# Mutating a nanobody against an immunity protein 63 domain

The target is an immunity protein 63 domain-containing protein from Chryseotalea sp. WA131a.

Target sequence: MPTLNPDDLQKRLVTKLRKVNGDIELLPEINHSNDFAKPFIELDGHGYNYVCRERGEEIFRKMPFDIDELLYEVFDNLTFEMATKWEVQNRKENEDFRLQLFAKQVDLMTTINADFGQRINNKLQRILKFQPLTS

Starting nanobody, numbered sequentially along the chain: QVQLVESGGGLVQPGGSLRLSCAASGFKFGVYIVNWYRQVPGQGLEWVTSILRDGITSYADSVKGRFTVSRDNPKSTVSLQMNSLKPEDTGVYYCMAFNNYDRGFEHWGQGTQVTVSS

The predicted pose of the binder on its target:
Amino acid sequence: MPTLNPDDLQKRLVTKLRKVNGDIELLPEINHSNDFAKPFIELDGHGYNYVCRERGEEIFRKMPFDIDELLYEVFDNLTFEMATKWEVQNRKENEDFRLQLFAKQVDLMTTINADFGQRINNKLQRILKFQPLTS
Amino acid sequence: QVQLVESGGGLVQPGGSLRLSCAASGFKFGVYIVNWYRQVPGQGLEWVTSILRDGITSYADSVKGRFTVSRDNPKSTVSLQMNSLKPEDTGVYYCMAFNNYDRGFEHWGQGTQVTVSS
Repeated sequence: MPTLNPDDLQKRLVTKLRKVNGDIELLPEINHSNDFAKPFIELDGHGYNYVCRERGEEIFRKMPFDIDELLYEVFDNLTFEMATKWEVQNRKENEDFRLQLFAKQVDLMTTINADFGQRINNKLQRILKFQPLTS
Repeated sequence: QVQLVESGGGLVQPGGSLRLSCAASGFKFGVYIVNWYRQVPGQGLEWVTSILRDGITSYADSVKGRFTVSRDNPKSTVSLQMNSLKPEDTGVYYCMAFNNYDRGFEHWGQGTQVTVSS
């Protein structure tokens, strides 16, 4: 399975982030690991890896099949970061914070890519089925 | 599974200070957003403060300038320094952790009582 080279992958990441005016500092580093809970991308002979480690432990590792799946996983995380920052600064103190947070994340993902928006909304609706909003 | 334990509550006079701690056991804390809520008897939960993964903080208007939240990811703790306490700060204080990776579950502690007597 061919992967994009790091420079081309970086360009794809920047292009999508700019659609939502995201901070470039949010982007995962490519082939530069860390141990402080910031997700990063590894490119190896088996393909793409999206990884998060903290103090010697692997919090998650995702192995997306292709570039489109990698971008989805990356922007799921980045739009969550952006949405939480926006929500906490716009919090309605008498409302379950997930209402605004999830709506904002769907809006950001949809702005990046309509399919991403639909997919993230489906994910978030499943979460709410397990933990319904509180009033 | 994440377990959260609050500590540091107690009885204090108006104008006094308390420092609450929220400790996670069994898990690394750096991927979590942490919120503090409080409950006055007979009322719903009131949001107090949040600290994001990158250390950005936000405070309810009622505590701004008096409360300071901080995190120590190596120790898997979040602290809430409460200064200039008032009787209306009395309640059970809960920490709650939330992230994008464990199905969006809110993980709640059992709470610690803060009583500010006048």

All structures and binding outcomes here are computational predictions, and none has been measured.

## Candidate 1: K28H/L52F/F105L

In the nanobody, Lys28 of CDR1 lies against target Glu54, Glu57 and Ile59. Leu52 of CDR2 rests on target Thr84, Lys85 and Val88, and Phe105 of CDR3 touches target Gln131.

Predicted affinity falls sharply, so the starting design remains the parent. His28 hydrogen-bonds to target Glu57, Phe52 trades target Lys85 for Phe97, and Leu105 makes no lasting contact. Binder Ser50 also loses its hydrogen bond to target Arg91. The bulkier Phe52 may disturb CDR2, though the mutations cannot be separated.

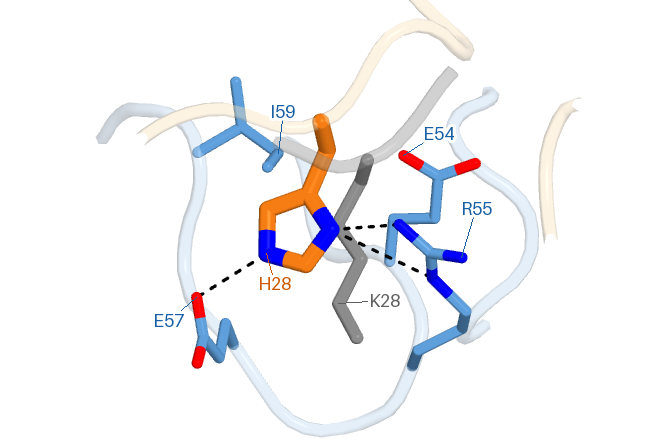
K28H beside target Glu54, Arg55, Glu57 and Ile59, with the old side chain gray, the new one orange and target residues blue. These views use one predicted model apiece and draw its polar contacts as dashes; the text follows the consensus of the predictions, so the two can differ.

## Candidate 2: G30S/F105T

Gly30 in CDR1 hydrogen-bonds to target Glu54 through its backbone, while binder Phe105 leans on target Gln131.

The candidate ranks about level with the parent and is not kept. Ser30 also bonds to target Glu54, and Thr105 has no steady partner. This suggests that the ring at 105 is dispensable.

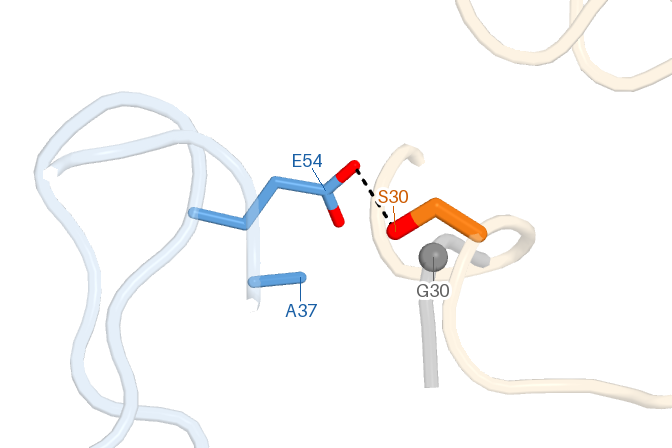
G30S near target Ala37 and Glu54.

## Candidate 3: K28R/F98A/F105L

Phe98 in CDR3 nestles among target Phe80, Phe97, Arg98, Leu101 and Phe102. Binder Lys28 touches target Glu54, Glu57 and Ile59, and binder Phe105 touches target Gln131.

This is expected to be a much weaker binder and is dropped. Arg28 forms a salt bridge with target Glu57 and the Leu105 backbone bonds to target Gln131, but Ala98 reaches nothing. Removing a ring from that largely hydrophobic patch is the likeliest cause.

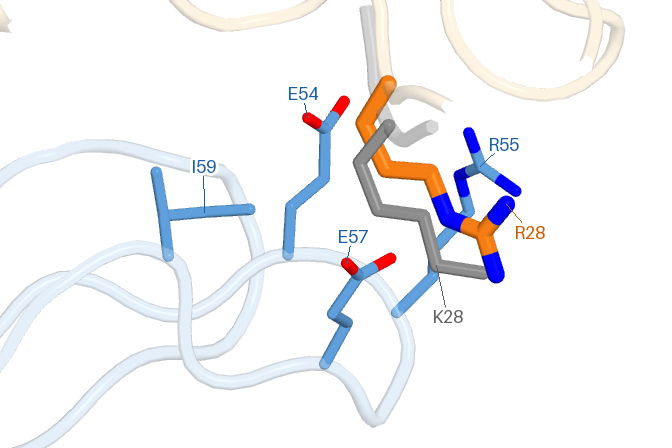
K28R with target Glu54, Arg55, Glu57 and Ile59.

## Candidate 4: K28E/L52Q/F98W

Binder Lys28 sits by target Glu54 and Glu57, binder Leu52 on the target helix at Thr84 and Val88, and binder Phe98 in the patch around target Phe80.

By the model, this candidate is far less likely to bind, and the parent stays. No reliable pose emerges, so contacts cannot explain the result. Charge repulsion at 28, a polar group at 52 and an oversized ring at 98 are all plausible.

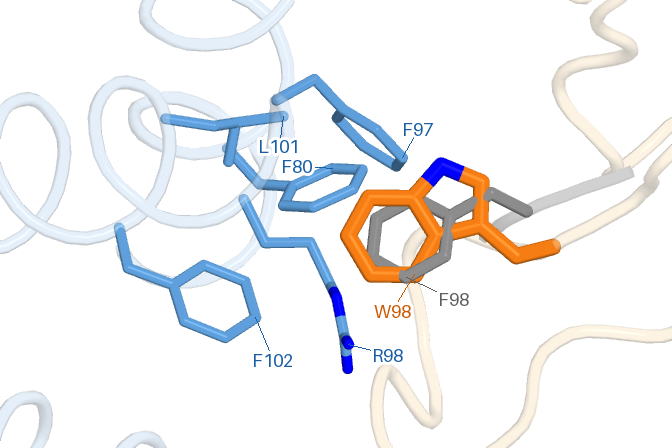
F98W with target Phe80, Phe97, Arg98, Leu101 and Phe102.

## Candidate 5: S58N/G104Y

Ser58 in CDR2 touches target Val88 and hydrogen-bonds to its backbone. Gly104 in CDR3 only grazes target Ile127 and Gln131.

Predicted affinity rises, and this becomes the parent. Asn58 repeats the serine's contacts, whereas Tyr104 settles against target Phe80, Phe102, Leu124 and Ile127 and hydrogen-bonds to Gln105. The gain probably comes from covering hydrophobic surface that glycine leaves open, although neither mutation is tested alone.

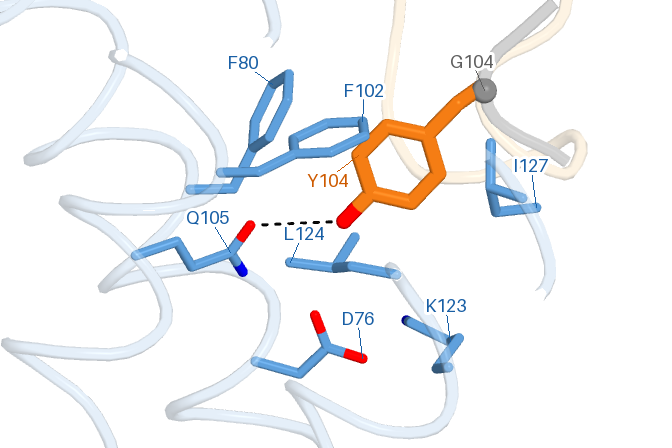
G104Y among target Phe80, Phe102, Gln105, Leu124 and Ile127.

## Candidate 6: F98G/E106S

In this parent's CDR3, Phe98 contacts target Phe80, Phe97, Arg98 and Leu101, while Glu106 just brushes target Phe97 and Arg98.

The pair ranks lower and is discarded. Ser106 gains a backbone hydrogen bond to target Gln131, but Gly98 holds no contact. Again, the missing ring seems the main cost.

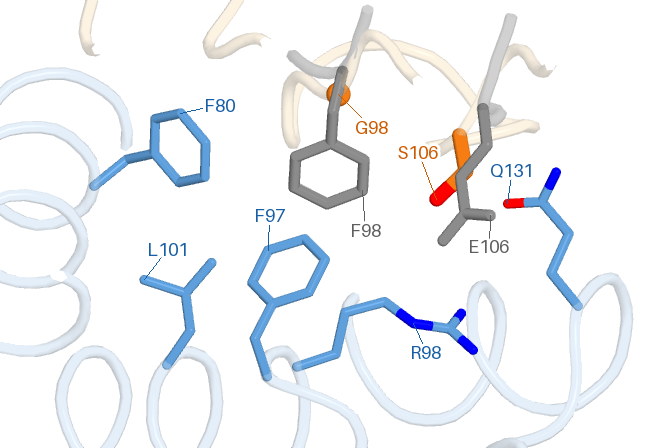
F98G/E106S with target Phe80, Phe97, Arg98, Leu101 and Gln131.

## Candidate 7: G30S/D102G/R103G

Binder Gly30 has its backbone bond to target Glu54. In CDR3, Asp102 has no steady partner and Arg103 scarcely reaches target Ile127.

This is expected to be a stronger binder, and all three mutations carry forward. Ser30 bonds to target Glu54, and the glycines touch little. Elsewhere, binder Tyr101 gains contact with target Pro39 and Cys52, and binder Lys28 forms a salt bridge with target Glu57, while a few other contacts lapse. Since G30S brings no evident gain in candidate 2, the glycines may be what helps, perhaps by letting CDR3 settle better.

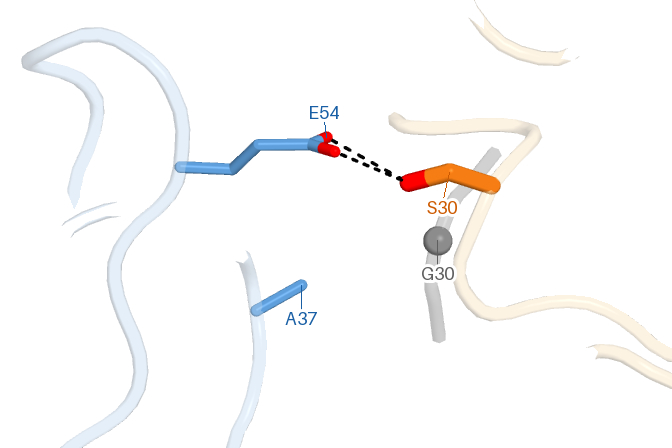
G30S alongside target Ala37 and Glu54.

## Candidate 8: S50T/D54T

Both positions are in CDR2, where Ser50 hydrogen-bonds to target Arg91 and Asp54 forms a salt bridge with target Lys85.

Predicted affinity is essentially unchanged, and the parent stays. Thr50 keeps the bond and adds contact with target Val88, while Thr54 loses the bridge. Either both changes matter little or they offset each other.

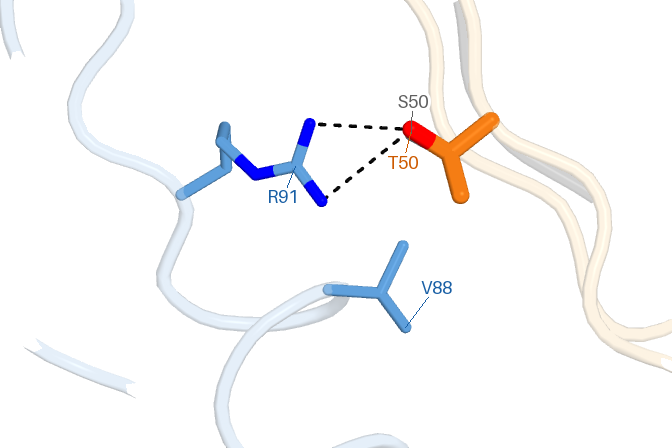
S50T next to target Val88 and Arg91.

## Candidate 9: S30T/N58D/Y59K

Binder Ser30 bonds to target Glu54. In CDR2, Asn58 bonds to the backbone of target Val88, and Tyr59 lightly touches target Glu93.

Predicted affinity is lower, so none is kept. Thr30 retains its bond, and Lys59 finds no partner. Asp58 still touches target Val88 but loses the hydrogen bond. That is a plausible cause, because a charged aspartate, unlike serine or asparagine, cannot donate to a backbone carbonyl.

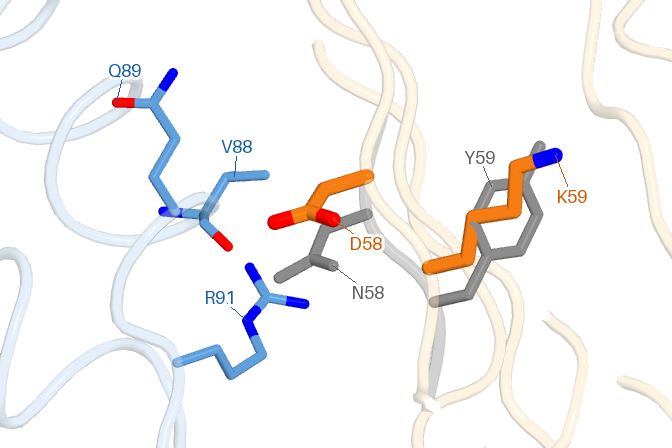
N58D/Y59K near target Val88, Gln89 and Arg91.

## Candidate 10: I33A/Y104W

Ile33 in CDR1 touches target Thr84, and binder Tyr104 covers target Phe80, Phe102 and Ile127.

The ranking hardly moves, and the parent is retained. Ala33 loses its contact, while Trp104 covers the tyrosine's partners plus target Arg98 and Leu101. Position 104 appears to accept either large aromatic, though a gain there could mask a loss at 33.

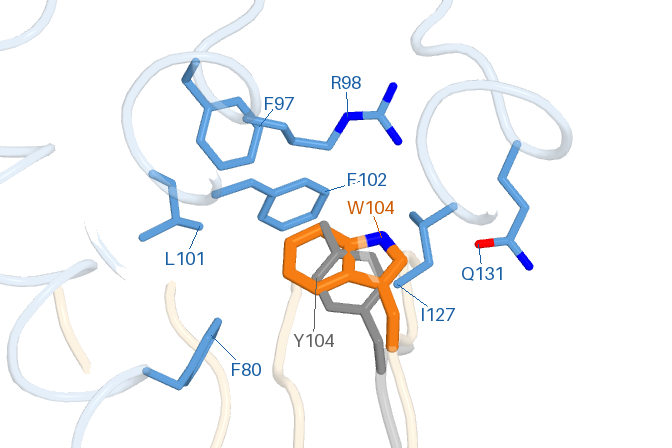
Y104W among target Phe80, Arg98, Leu101, Phe102 and Ile127.

## Candidate 11: F98Y/N99S

Binder Phe98 now rests on target Phe80, Phe97 and Leu101, and its CDR3 neighbor Asn99 skims target Phe80.

The model makes this candidate more likely to bind, and it becomes the parent. Tyr98 keeps target Phe80 and Phe97 and exchanges Leu101 for Thr84, while Ser99 remains marginal. Binder Asn35, Ser50 and Leu52 pick up contacts with target Arg91, Val88 and Thr84, respectively. Tyrosine may suit the patch's polar rim while preserving ring packing, but Ser99 could also contribute.

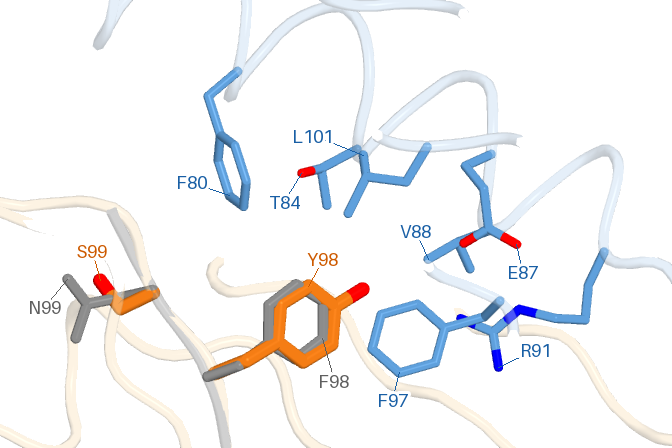
F98Y/N99S with target Phe80, Thr84, Val88, Arg91, Phe97 and Leu101.

## Candidate 12: Y59K/Y104S

Of these two binder tyrosines, Tyr59 hardly meets target Glu93, while Tyr104 lies against target Phe80, Phe102 and Ile127.

Predicted affinity falls, and the parent stands. Neither new side chain holds a contact, and binder Asn100 and Gly102 lose hydrogen bonds to the target's Asp76 backbone and Lys62. Binder Phe105 moves onto target Phe80, apparently without making up for the ring lost at 104.

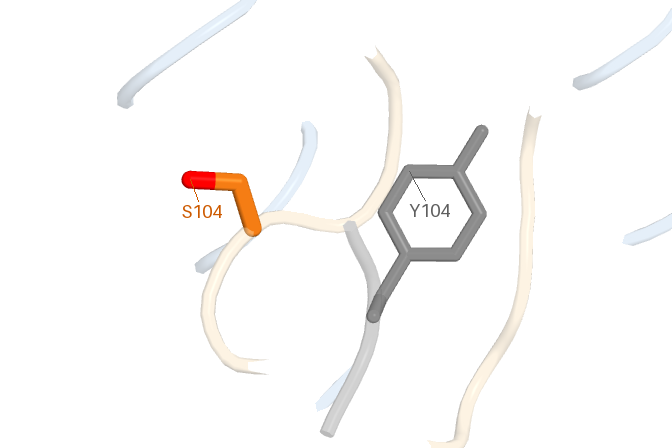
Y104S, with the parent nanobody laid onto the new pose.

## Candidate 13: Y98P/N100R

Binder Tyr98 contacts target Phe80, Thr84 and Phe97. Asn100, also in CDR3, hydrogen-bonds to target Asp76 and Lys123 and touches Phe80.

This candidate ranks far lower and is dropped. Pro98 loses the ring's contacts and may distort the loop. Arg100 forms a salt bridge with target Asp76 but brings positive charge close to target Lys123. A neutral amide probably fits better between those opposite charges.

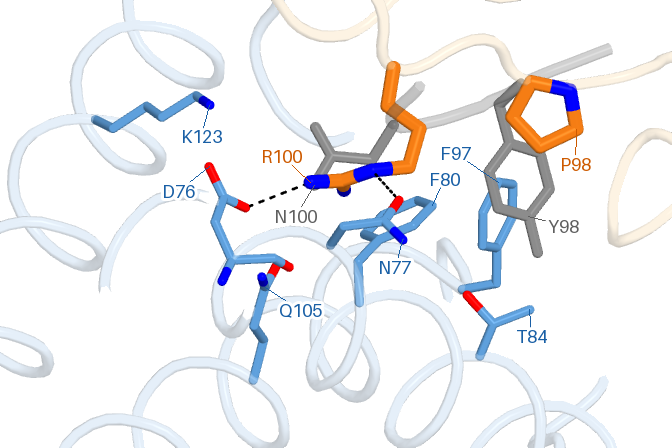
Y98P/N100R with target Asp76, Phe80, Thr84, Phe97 and Lys123.

## Candidate 14: N35R/Y101N

Asn35 in CDR1 hydrogen-bonds to target Arg91. Tyr101 in CDR3 sits against target Pro39, Cys52, Phe60 and Glu81.

A weaker binder is expected, so the parent stays. Arg35 pairs with target Glu87 and touches Phe97, but it lies close to the target's positive Arg91, which loses its bond to binder Ser50. Asn101 retains only target Phe60. Both repulsion and lost packing could be responsible.

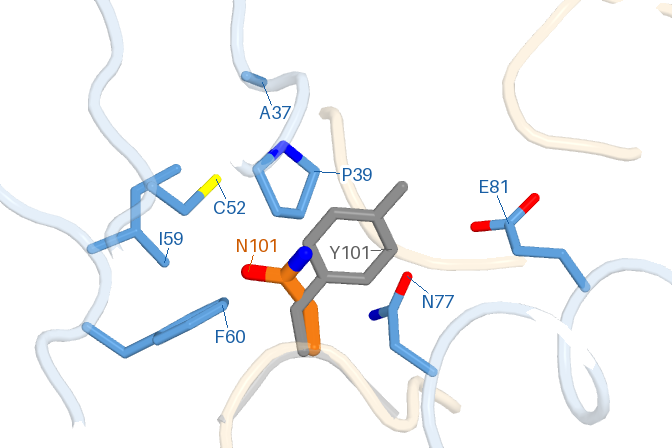
Y101N among target Pro39, Cys52, Phe60 and Glu81.

## Candidate 15: K28S/I33N/M96R

Binder Lys28 forms a salt bridge with target Glu57 and touches Ile59. Binder Ile33 meets target Thr84, and Met96 in CDR3 rests on target Phe97.

Predicted affinity holds about steady, and the mutations are not kept. Ser28 retains only target Ile59, and Asn33 barely reaches target Thr84. Arg96 still lies on target Phe97, despite the like charge of target Arg98 nearby. The salt bridge at 28 and the packing at 33 therefore look nonessential.

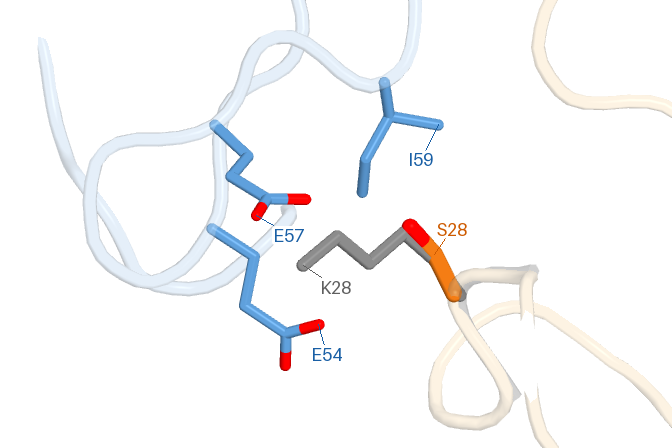
K28S near target Glu54, Glu57 and Ile59.

## Candidate 16: Y98G/S99G/N100S

In CDR3, Tyr98 lies on target Phe80, Thr84 and Phe97. Binder Ser99 grazes target Phe80, and binder Asn100 bonds to target Asp76 and Lys123.

Predicted affinity is much lower, and the parent is kept. Gly98 loses the packing, Gly99 stays marginal, and Ser100 touches target Phe80 without the hydrogen bonds. The pose shifts, and contacts in CDR1 and CDR2 disappear too, suggesting that this stretch positions the whole nanobody.

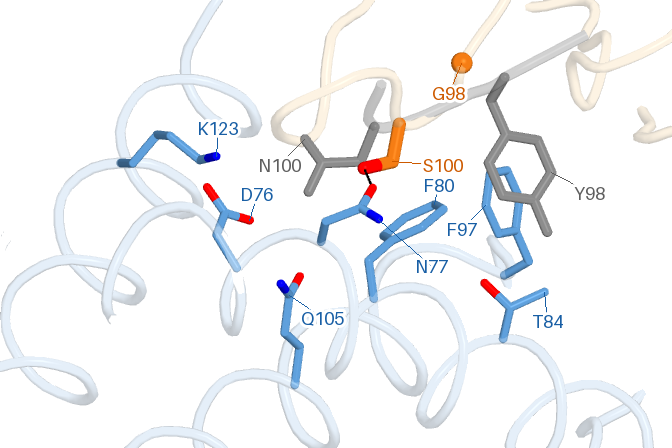
Y98G/N100S with target Asp76, Phe80, Thr84, Phe97 and Lys123.

## The best design and what the predictions favor

Candidate 11 is the best overall. It carries G30S/S58N/F98Y/N99S/D102G/R103G/G104Y, and its predicted affinity is far higher than the starting design's.

Final sequence: QVQLVESGGGLVQPGGSLRLSCAASGFKFSVYIVNWYRQVPGQGLEWVTSILRDGITNYADSVKGRFTVSRDNPKSTVSLQMNSLKPEDTGVYYCMAYSNYGGYFEHWGQGTQVTVSS

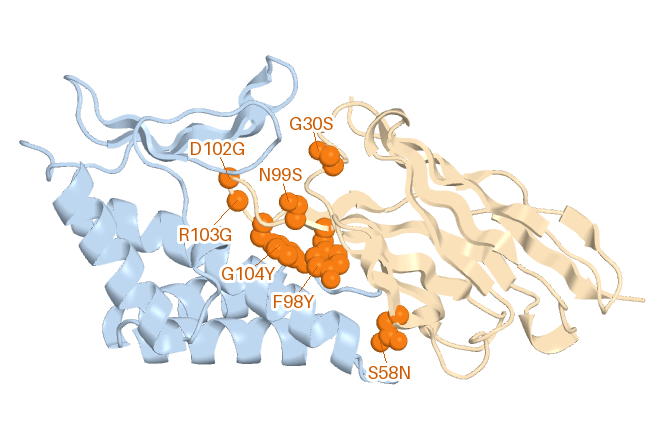
The final complex, with the target pale blue, the nanobody pale orange and side chains that differ from the start as orange spheres.

Above all, the predictions favor two CDR3 aromatics on the hydrophobic surface around target Phe80: tyrosine or phenylalanine at 98, and tyrosine or tryptophan at 104. Between them, they favor binder Asn100 bridging target Asp76 and Lys123, binder Tyr101 against target Pro39, Cys52 and Phe60, and glycines at 102 and 103.

Along the target's Thr84 to Arg91 stretch, the favored binder has leucine at 52, small neutral hydrogen-bonding residues at 35 and 50, and a hydrogen-bond donor at 58. Binder positions 28, 33, 54, 96 and 105 appear to tolerate at least some substitutions.

Because every candidate combines mutations, these assignments remain inferences. On that footing, the predictions argue against removing the rings at 98, 101 or 104, putting aspartate at 58, or placing arginine beside target Arg91 or Lys123, even where it gains a salt bridge.